Swaps in an antibody Fv against a Halorubrum HTH domain-containing protein

The starting Fv covered a mixed surface on its target, an HTH domain-containing protein from Halorubrum. Helices there presented phenylalanine and leucine side chains bordered by arginines and aspartates, and neighbouring loops added more nonpolar surface. All structures and binding effects described here came from computational prediction, not from laboratory measurement.

Target: MSDTRQNFLTVLTSIAVWTEEQRRGFTVSELAEHTYGVSERTVRRCVRDLQQDGFVKKREDGLYYPLMTIQPSIFHP

Starting design: VH: QVQLQQSGAELVKPGASVKLSCTPSGFTSDVFFLQWVKQRPEQGLEWIGRIGLENGGTKYDPKFQGKATITADTSSNTAYLQLSSLTSEDTAVYYCASSDLNVLGLFSLAYWGQGTTVTVSS VL: DIEMTQSPSSLGVSVGEKVTMSCKSSQNSKGFELLDFFLAWYQQKPGQSPKLLIYWVDYRHSGVPDRFTGTGSGTDFTLTISSVKAEDLAVYYCQQRSFGPITFGAGTKLELK

Predicted starting complex, target first:
């Protein structure tokens, strides 16, 4: 549980930072390059699960987009 | 405080339509999903669908396709649930609900409206 | 599709007793590895809207008394009330997913003797 929770929070943080800094969608490979300590395989699993729950959507351009704007500041209480 | 204010009770006849509203107040984000949930008397909770207030995108439970239409007015930040071709099976309390914006709360429904009772009777 | 099975459907208890109720998901975790995180518990008292008690399996929502504890993993989850109070008369629902599609269990009704 804790490793999976930590990986998920790390990936979610990376999505928020990517969205704020790059202002565009991401590929799994791009997100993984910017996700410290989490393998690309794990990033891919996390993104798949987030898509299944409706948090992100892959558009026709092949990029993933979050379905709501997440400010990186929500990870700094 | 974040609140979800719902429209008042409805007494309607079979075959009619009704449109319920849910208005957030105290929300600071342009992006929330508002969920609609049905509860018949003495029954459990049934998810109807949700709408994103930013983009109007909807998703429905298949058994509410054709029964429920969820819309939003971005200028007033209000979501609506329209129920068509009403029957006695539509007699229920209808709730709107949304998540909290803290990182752990994104995946639960922290805020619930007070509910709108719809009674379908001849 | 996920089905959430709650048990028991109802139970009667006395004030001060420990209560445990179960929520089981039909989905294998290999198909949705984050499913454990998206488990929440709600309390609904007669005549009131549901109230969030527990989210992320075991995190208490703000203002929820510490007698309420969530546990579990995989497909099996438990809500425990360590010492029931009269005000705990309610139906308790579990729920998975958050943005849609959302799945609720059928509820466990807690009745005080």
């Amino acid at each position: 549980m804790s490793d999976t929770r930590q990986n998920f929070l790390t990936v979610l943080t990376s999505i928020a930072v990517w969205t704020e800094e790059q202002r565009r969608g991401f590929t799994v490979s791009e997100l993984a390059e910017h996700t410290y300590g989490v393998s690309e395989r794990t990033v891919r699993r996390c993104v798949r699960d987030l898509q299944q729950d409706g948090f992100v959507k892959k558009r026709e351009d092949g990029l993933y987009y979050p379905l709501m704007t997440i400010q990186p500041s929500i990870f700094h209480p | 405080q974040v609140q979800l204010q719902q429209s008042g009770a409805e007494l309607v006849k079979p075959g009619a339509s009704v449109k319920l509203s849910c208005t957030p107040s105290g929300f600071t984000s342009d992006v929330f999903f508002l969920q609609w949930v049905k509860q018949r008397p003495e029954q459990g909770l049934e998810w109807i669908g949700r709408i994103g207030l930013e983009n109007g995108g909807t998703k429905y439970d298949p058994k509410f396709q054709g029964k429920a239409t969820i819309t939003a007015d971005t200028s007033s930040n209000t979501a609506y649930l329209q129920l068509s071709s009403l029957t006695s099976e539509d007699t229920a309390v209808y709730y709107c609900a949304s998540s909290d914006l803290n990182v752990l709360g994104l995946f639960s429904l922290a805020y619930w409206g007070q509910g709108t009772t719809v009674t379908v009777s001849s | 599709d996920i089905e959430m099975t709650q048990s028991p459907s109802s139970l009667g208890v006395s004030v001060g007793e420990k209560v445990t109720m179960s929520c089981k998901s039909s989905q294998n975790s290999k198909g949705f590895e984050l499913l454990d995180f998206f488990l929440a518990w709600y309390q609904q008292k007669p005549g009131q809207s549901p109230k969030l008690l527990i989210y992320w399996v075991d995190y208490r929502h703000s203002g929820v008394p510490d007698r309420f504890t969530g546990t579990g993993s995989g497909t099996d989850f438990t809500l425990t009330i360590s010492s029931v109070k009269a005000e705990d008369l309610a139906v308790y629902y579990c729920q998975q997913r958050s943005f849609g599609p959302i799945t609720f269990g059928a509820g466990t009704k807690l009745e005080l003797k």

Numbering is sequential along each chain. Binder residues carry VH or VL, and unprefixed residues belong to the target. At the start, VL L34, VL F37, VL F38, VL W56 and VH F107 gathered around F8, while VL D58 and VL E33 formed salt bridges with R5 and R45, respectively.

In trial 1, the VL F99N variant was predicted to bind no differently from the start. This CDR-L3 position gave up packing on F55 and M68 and rested against Q52. VH L104 gained F75, which may have compensated. The swap was not kept.

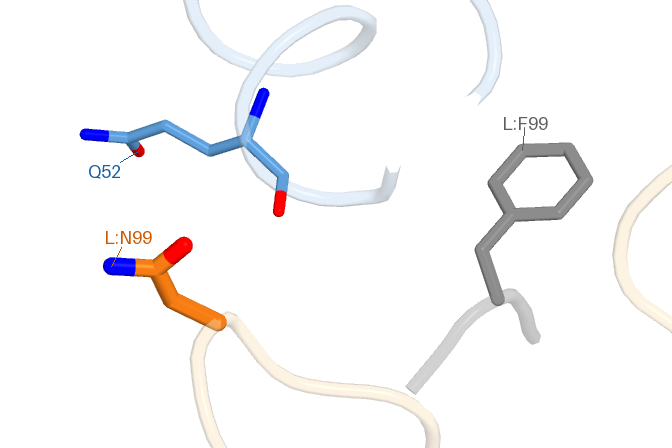
VL F99N near target Q52, with the old binder laid onto the new pose (old side chain gray, new one orange, target residues blue). In every panel, a dashed line is a polar contact in that particular model; the description keeps to bonds found in a majority of the models.

With VH L101S in place for trial 2, the modelled binder appeared to underperform the start. The CDR-H3 leucine had only grazed M68 and I74, and the variant could not be placed confidently. Such light contacts hardly explained the decline, though leucine may have supported the loop. It stayed.

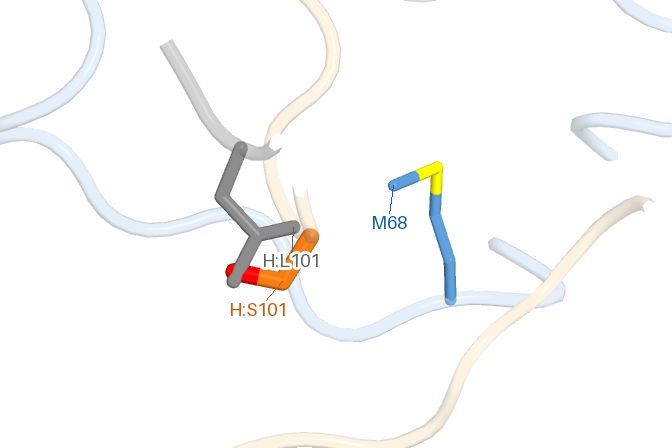
VH L101S with target M68.

Trial 3 made the swap VH G57D, and the predicted outcome was an improvement. The CDR-H2 glycine had no steady contact, and aspartate merely brushed L67. Elsewhere, VH T28 gained a hydrogen bond to Q71 and VH S29 one to T69, suggesting an indirect benefit through better seating of CDR-H1. This became the best design so far.

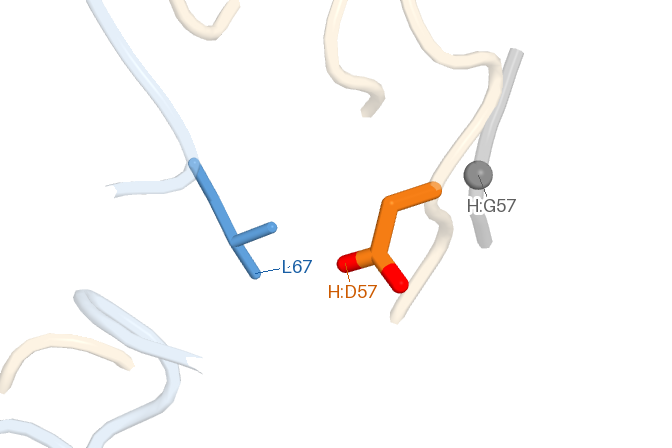
VH G57D with target L67.

In trial 4, the computed affinity of the VH N102S, VL F99H variant probably stayed level with the best design so far. The CDR-H3 swap traded packing on F75 for a faint touch on Q71, and histidine met Q52 where phenylalanine had met D53 and F55. VH F107 picked up F55, perhaps offsetting that loss. Neither swap was kept.

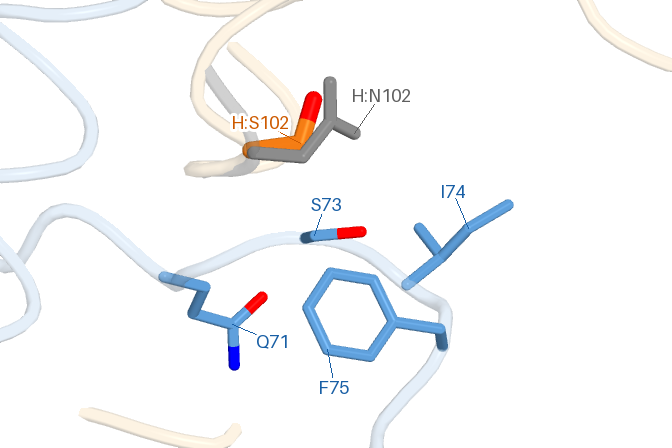
VH N102S with target Q71, S73, I74 and F75.

Modelling in trial 5 suggested that, upon VL E33S, the binder retained its affinity. The CDR-L1 glutamate had by then been hydrogen bonding to T4, whereas serine only skimmed D49. Neighbouring VL L34 gained T4, C46 and a backbone hydrogen bond to D49, plausibly making up the difference. Glutamate stayed.

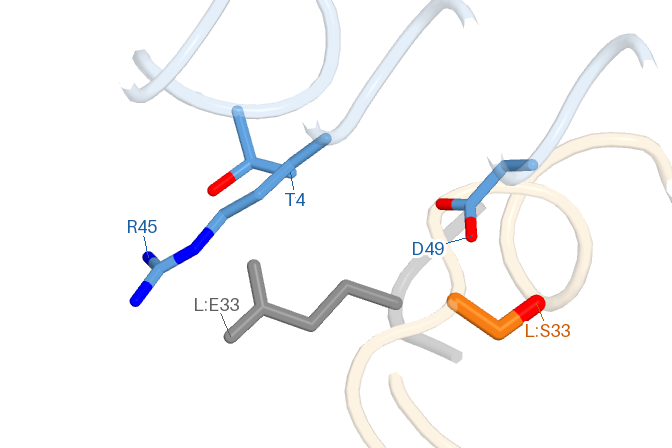
VL E33S with target T4, R45 and D49.

In trial 6, the VL L34G variant was predicted to bind about as well as the best design so far. Leucine had lain against F8 and D49, and glycine made no lasting contact. The contacts did not explain why that loss was tolerated. The swap was set aside.

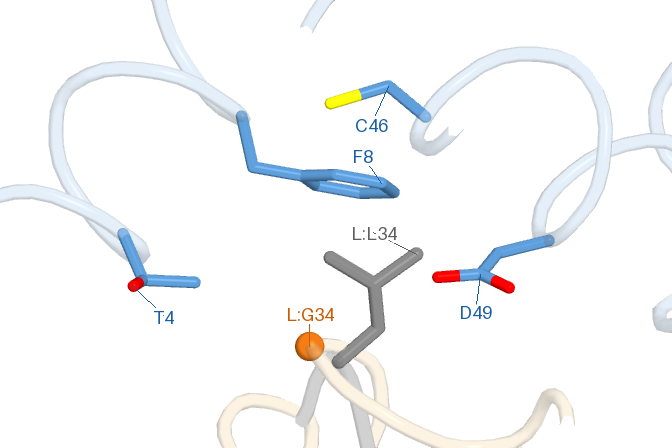
VL L34G with target T4, F8, C46 and D49.

With VH R50V and VL G100S in place for trial 7, the modelled binder appeared to fall far short of the best design so far. The CDR-H2 arginine had grazed G54, the CDR-L3 glycine had grazed D53, and the variant had no reliable pose. Either residue may have mattered for loop shape, but their effects could not be separated. Both swaps were dropped.

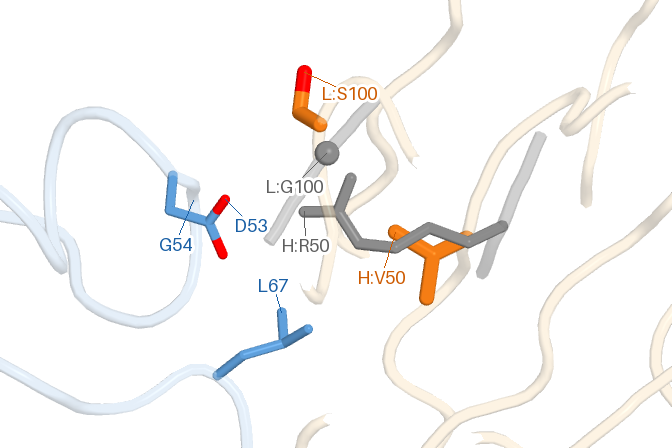
VL G100S and VH R50V with target D53, G54 and L67.

Trial 8 combined VH F33Y with VL D58T, and the predicted outcome was a steep decline. The CDR-H1 phenylalanine had packed against L67 and M68, and the CDR-L2 aspartate had paired with R5. No confident complex emerged. A hydroxyl in a nonpolar patch or the missing charge could have been responsible, and neither swap was kept.

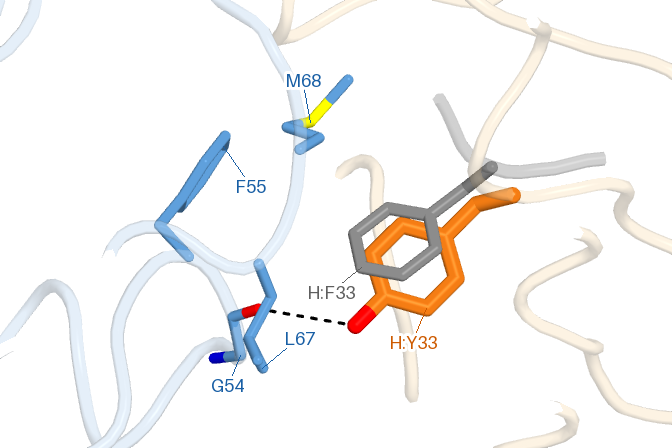
VH F33Y with target G54, F55, L67 and M68.

In trial 9, the computed affinity of the VL L35G, VL F99N variant probably rose above the best design so far. Glycine gave up only a faint CDR-L1 contact with D53. Asparagine preserved packing on D53 and F55 and added a hydrogen bond to the G54 backbone, which a phenyl ring cannot offer. Since VL F99N alone had been neutral on the start, the gain may have needed VL L35G or the earlier VH G57D. Both new swaps were carried forward.

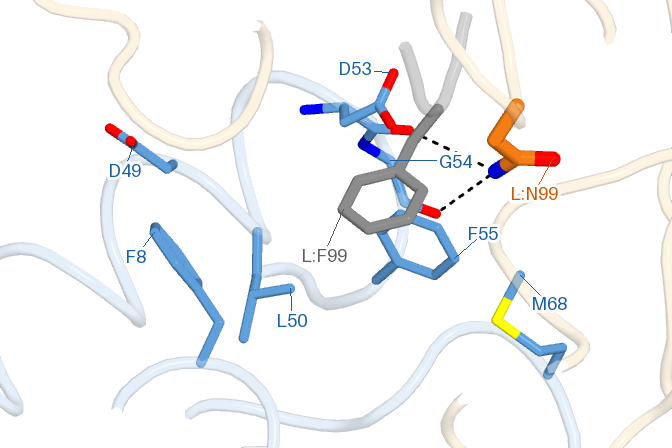
VL F99N with target residues including D53, G54 and F55.

Modelling in trial 10 suggested that, upon VH F33I, VL L34I and VL N99I, the binder lost much of its affinity. The old residues had engaged L67 and M68, the F8 and L50 patch, and the G54 backbone, respectively. The variant's placement was uncertain. Beta-branched isoleucines may have fitted poorly, and their side chains cannot hydrogen bond. All were discarded.

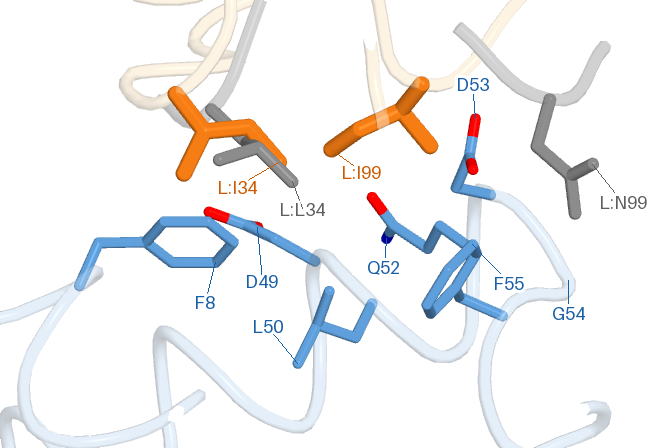
VL L34I and VL N99I with target residues including F8, D49, D53 and G54.

In trial 11, the VH S108L, VL F32K, VL H61N variant was predicted to be a far weaker binder than the best design so far. Of these positions, only VL F32 in CDR-L1 had steady contacts, lying across D49, Q52 and D53. No dependable pose resulted, even with lysine offered to those acids. Losing the ring was one possible cause, and the swaps were dropped.

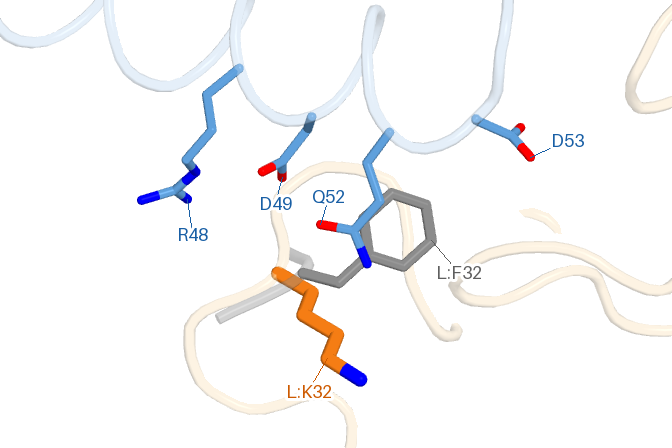
VL F32K with target R48, D49, Q52 and D53, the variant laid onto the earlier design's pose.

With VH F33L and VL L34Y in place for trial 12, the modelled binder appeared to underperform the best design so far. VH L33 kept M68 but exchanged L67 for F55. VL Y34 kept F8 but shifted toward T4 and C46, losing L50 and the backbone hydrogen bond to D49. The altered side chain sizes may have unsettled both patches. Neither was retained.

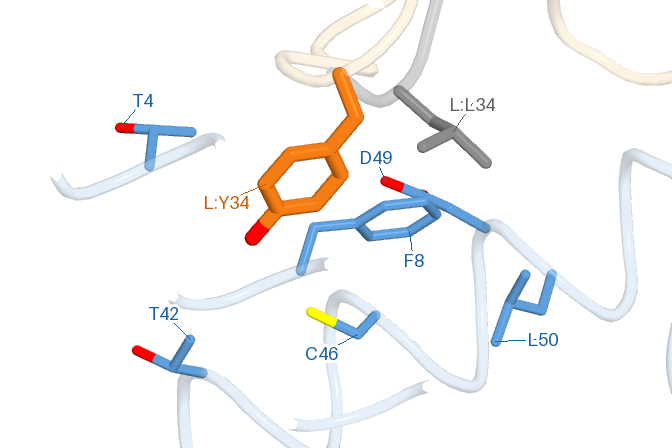
VL L34Y with target residues including T4, F8, C46 and D49.

Trial 13 introduced VH V103L and VH F107Y in CDR-H3, and the predicted outcome was a decline. Leucine kept valine's contact with L12, left L9 and reached I70, Q71 and P72. Tyrosine kept F55, left L12 and hydrogen bonded to D53. Meanwhile VH T28 and VH S29 lost their bonds to Q71 and T69, so the added bulk may have displaced CDR-H1. The pair was rejected.

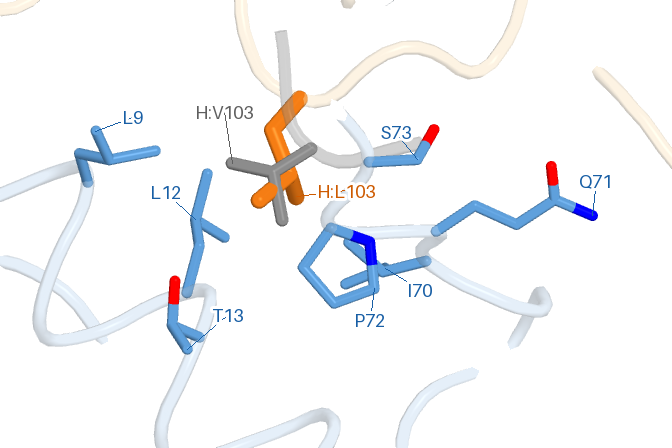
VH V103L with target residues including L9, L12, I70, Q71 and P72.

In trial 14, the computed affinity of the VH N102P, VL L34G variant probably sank far below the best design so far. Asparagine had only brushed Q71 and S73, while leucine had engaged F8, D49 and L50. The variant could not be positioned reliably. Proline may have distorted CDR-H3, although the previously tolerated VL L34G now sat beside another glycine and could have loosened CDR-L1. Both were dropped.

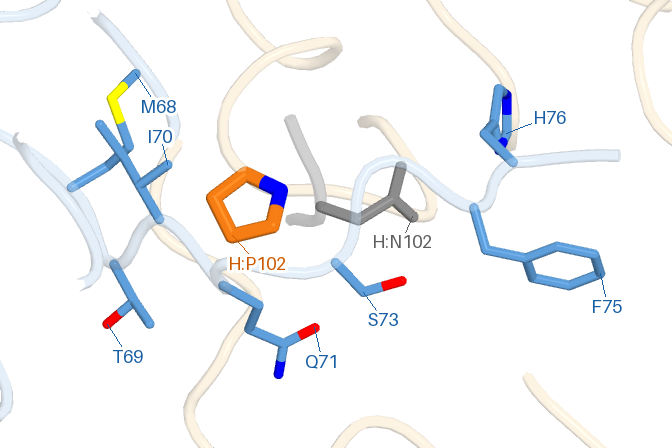
VH N102P with target residues including Q71 and S73, the variant laid onto the earlier design's pose.

Modelling in trial 15 suggested that, upon VL F37D and VL G100K, the binder retained its affinity. The CDR-L1 ring had covered M1, T4, R5 and F8, whereas aspartate touched only R5, whose opposite charge may have softened the loss. Lysine found no steady partner where glycine had grazed D53. The best design so far was unchanged.

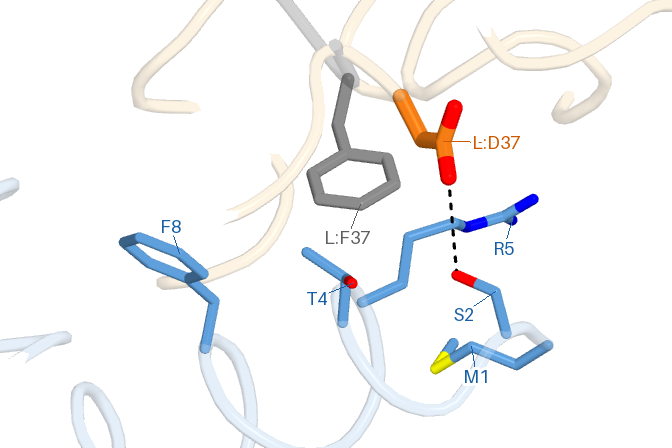
VL F37D with target M1, S2, T4, R5 and F8.

In trial 16, the VH V31S, VH N55W variant was predicted to be a stronger binder than the best design so far. Serine in CDR-H1 lost valine's packing on M68 but kept the backbone pairing with T69. Tryptophan in CDR-H2 replaced a hydrogen bond to the L67 backbone with packing against R59 and L67, surfaces suited to a broad ring. VL R97 also gained a salt bridge with D53. Neither swap could be credited alone, and both were kept.

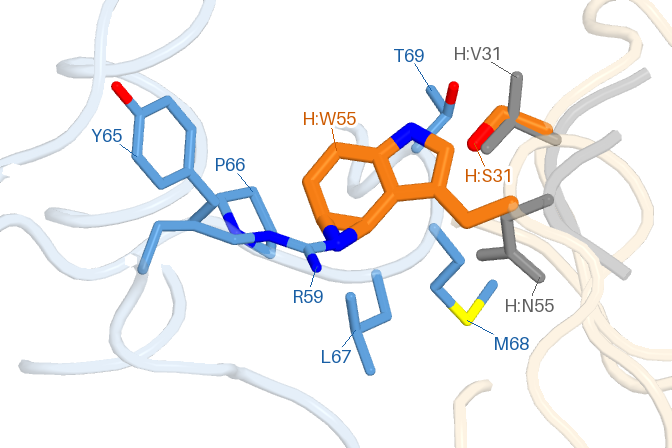
VH V31S and VH N55W with target residues including R59, L67, M68 and T69.

With VH G52A, VH W55H and VH L104Y in place for trial 17, the modelled binder appeared to outbind the best design so far. In CDR-H2, alanine brushed L67 where glycine had no steady contact, and histidine kept L67 while releasing R59. In CDR-H3, tyrosine held leucine's contact with L9 and extended to S73. VH D57 gained a salt bridge with K57, so the benefit may have been spread across both loops. All three swaps were kept.

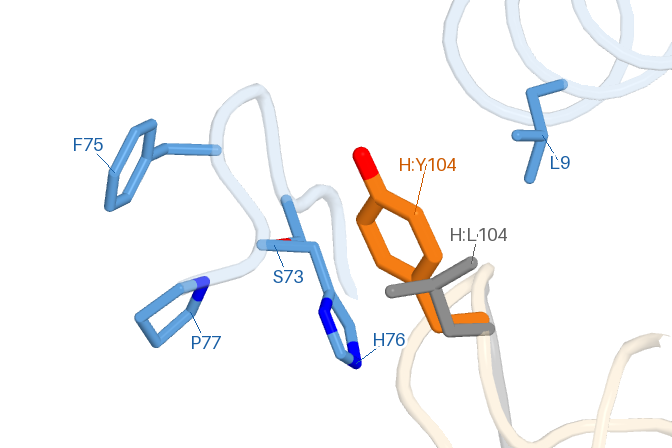
VH L104Y with target L9, S73, F75, H76 and P77.

That design was the overall best, predicted to bind far better than the start. It carried VH V31S, VH G52A, VH N55H, VH G57D, VH L104Y, VL L35G and VL F99N.

Final design: VH: QVQLQQSGAELVKPGASVKLSCTPSGFTSDSFFLQWVKQRPEQGLEWIGRIALEHGDTKYDPKFQGKATITADTSSNTAYLQLSSLTSEDTAVYYCASSDLNVYGLFSLAYWGQGTTVTVSS VL: DIEMTQSPSSLGVSVGEKVTMSCKSSQNSKGFELGDFFLAWYQQKPGQSPKLLIYWVDYRHSGVPDRFTGTGSGTDFTLTISSVKAEDLAVYYCQQRSNGPITFGAGTKLELK

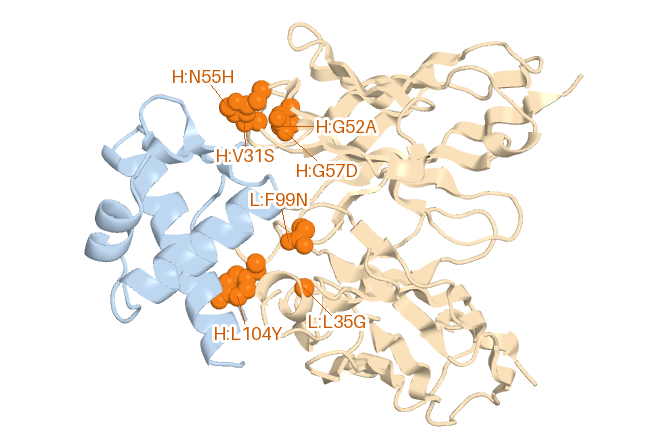
The whole final complex, with the target pale blue, the binder pale orange and side chains that differ from the start as orange spheres.

Overall, the predictions favored nonpolar cover over F8, L9, L12 and F55, supplied by VH V103, VH L106, VH F107, VL F38 and VL W56. Around it lay complementary charges: VL D58, VL E33 and VH D57 facing R5, R45 and K57, and VL R97 facing D53. Along the loop from L67 to Q71, they favored phenylalanine at VH 33, a ring at VH 55, and hydrogen bonds from small polar CDR-H1 residues and the CDR-H3 backbone. VL 33, VL 37 and VL 99 each tolerated some change. The predictions disfavored serine at VH 101, the pairing of bulkier residues at VH 103 and VH 107, and every variant that replaced VH F33. Replacing VH R50, VL F32 or VL D58, or placing proline at VH 102, also looked risky, although these swaps, like those at VH 33, were only tried alongside others.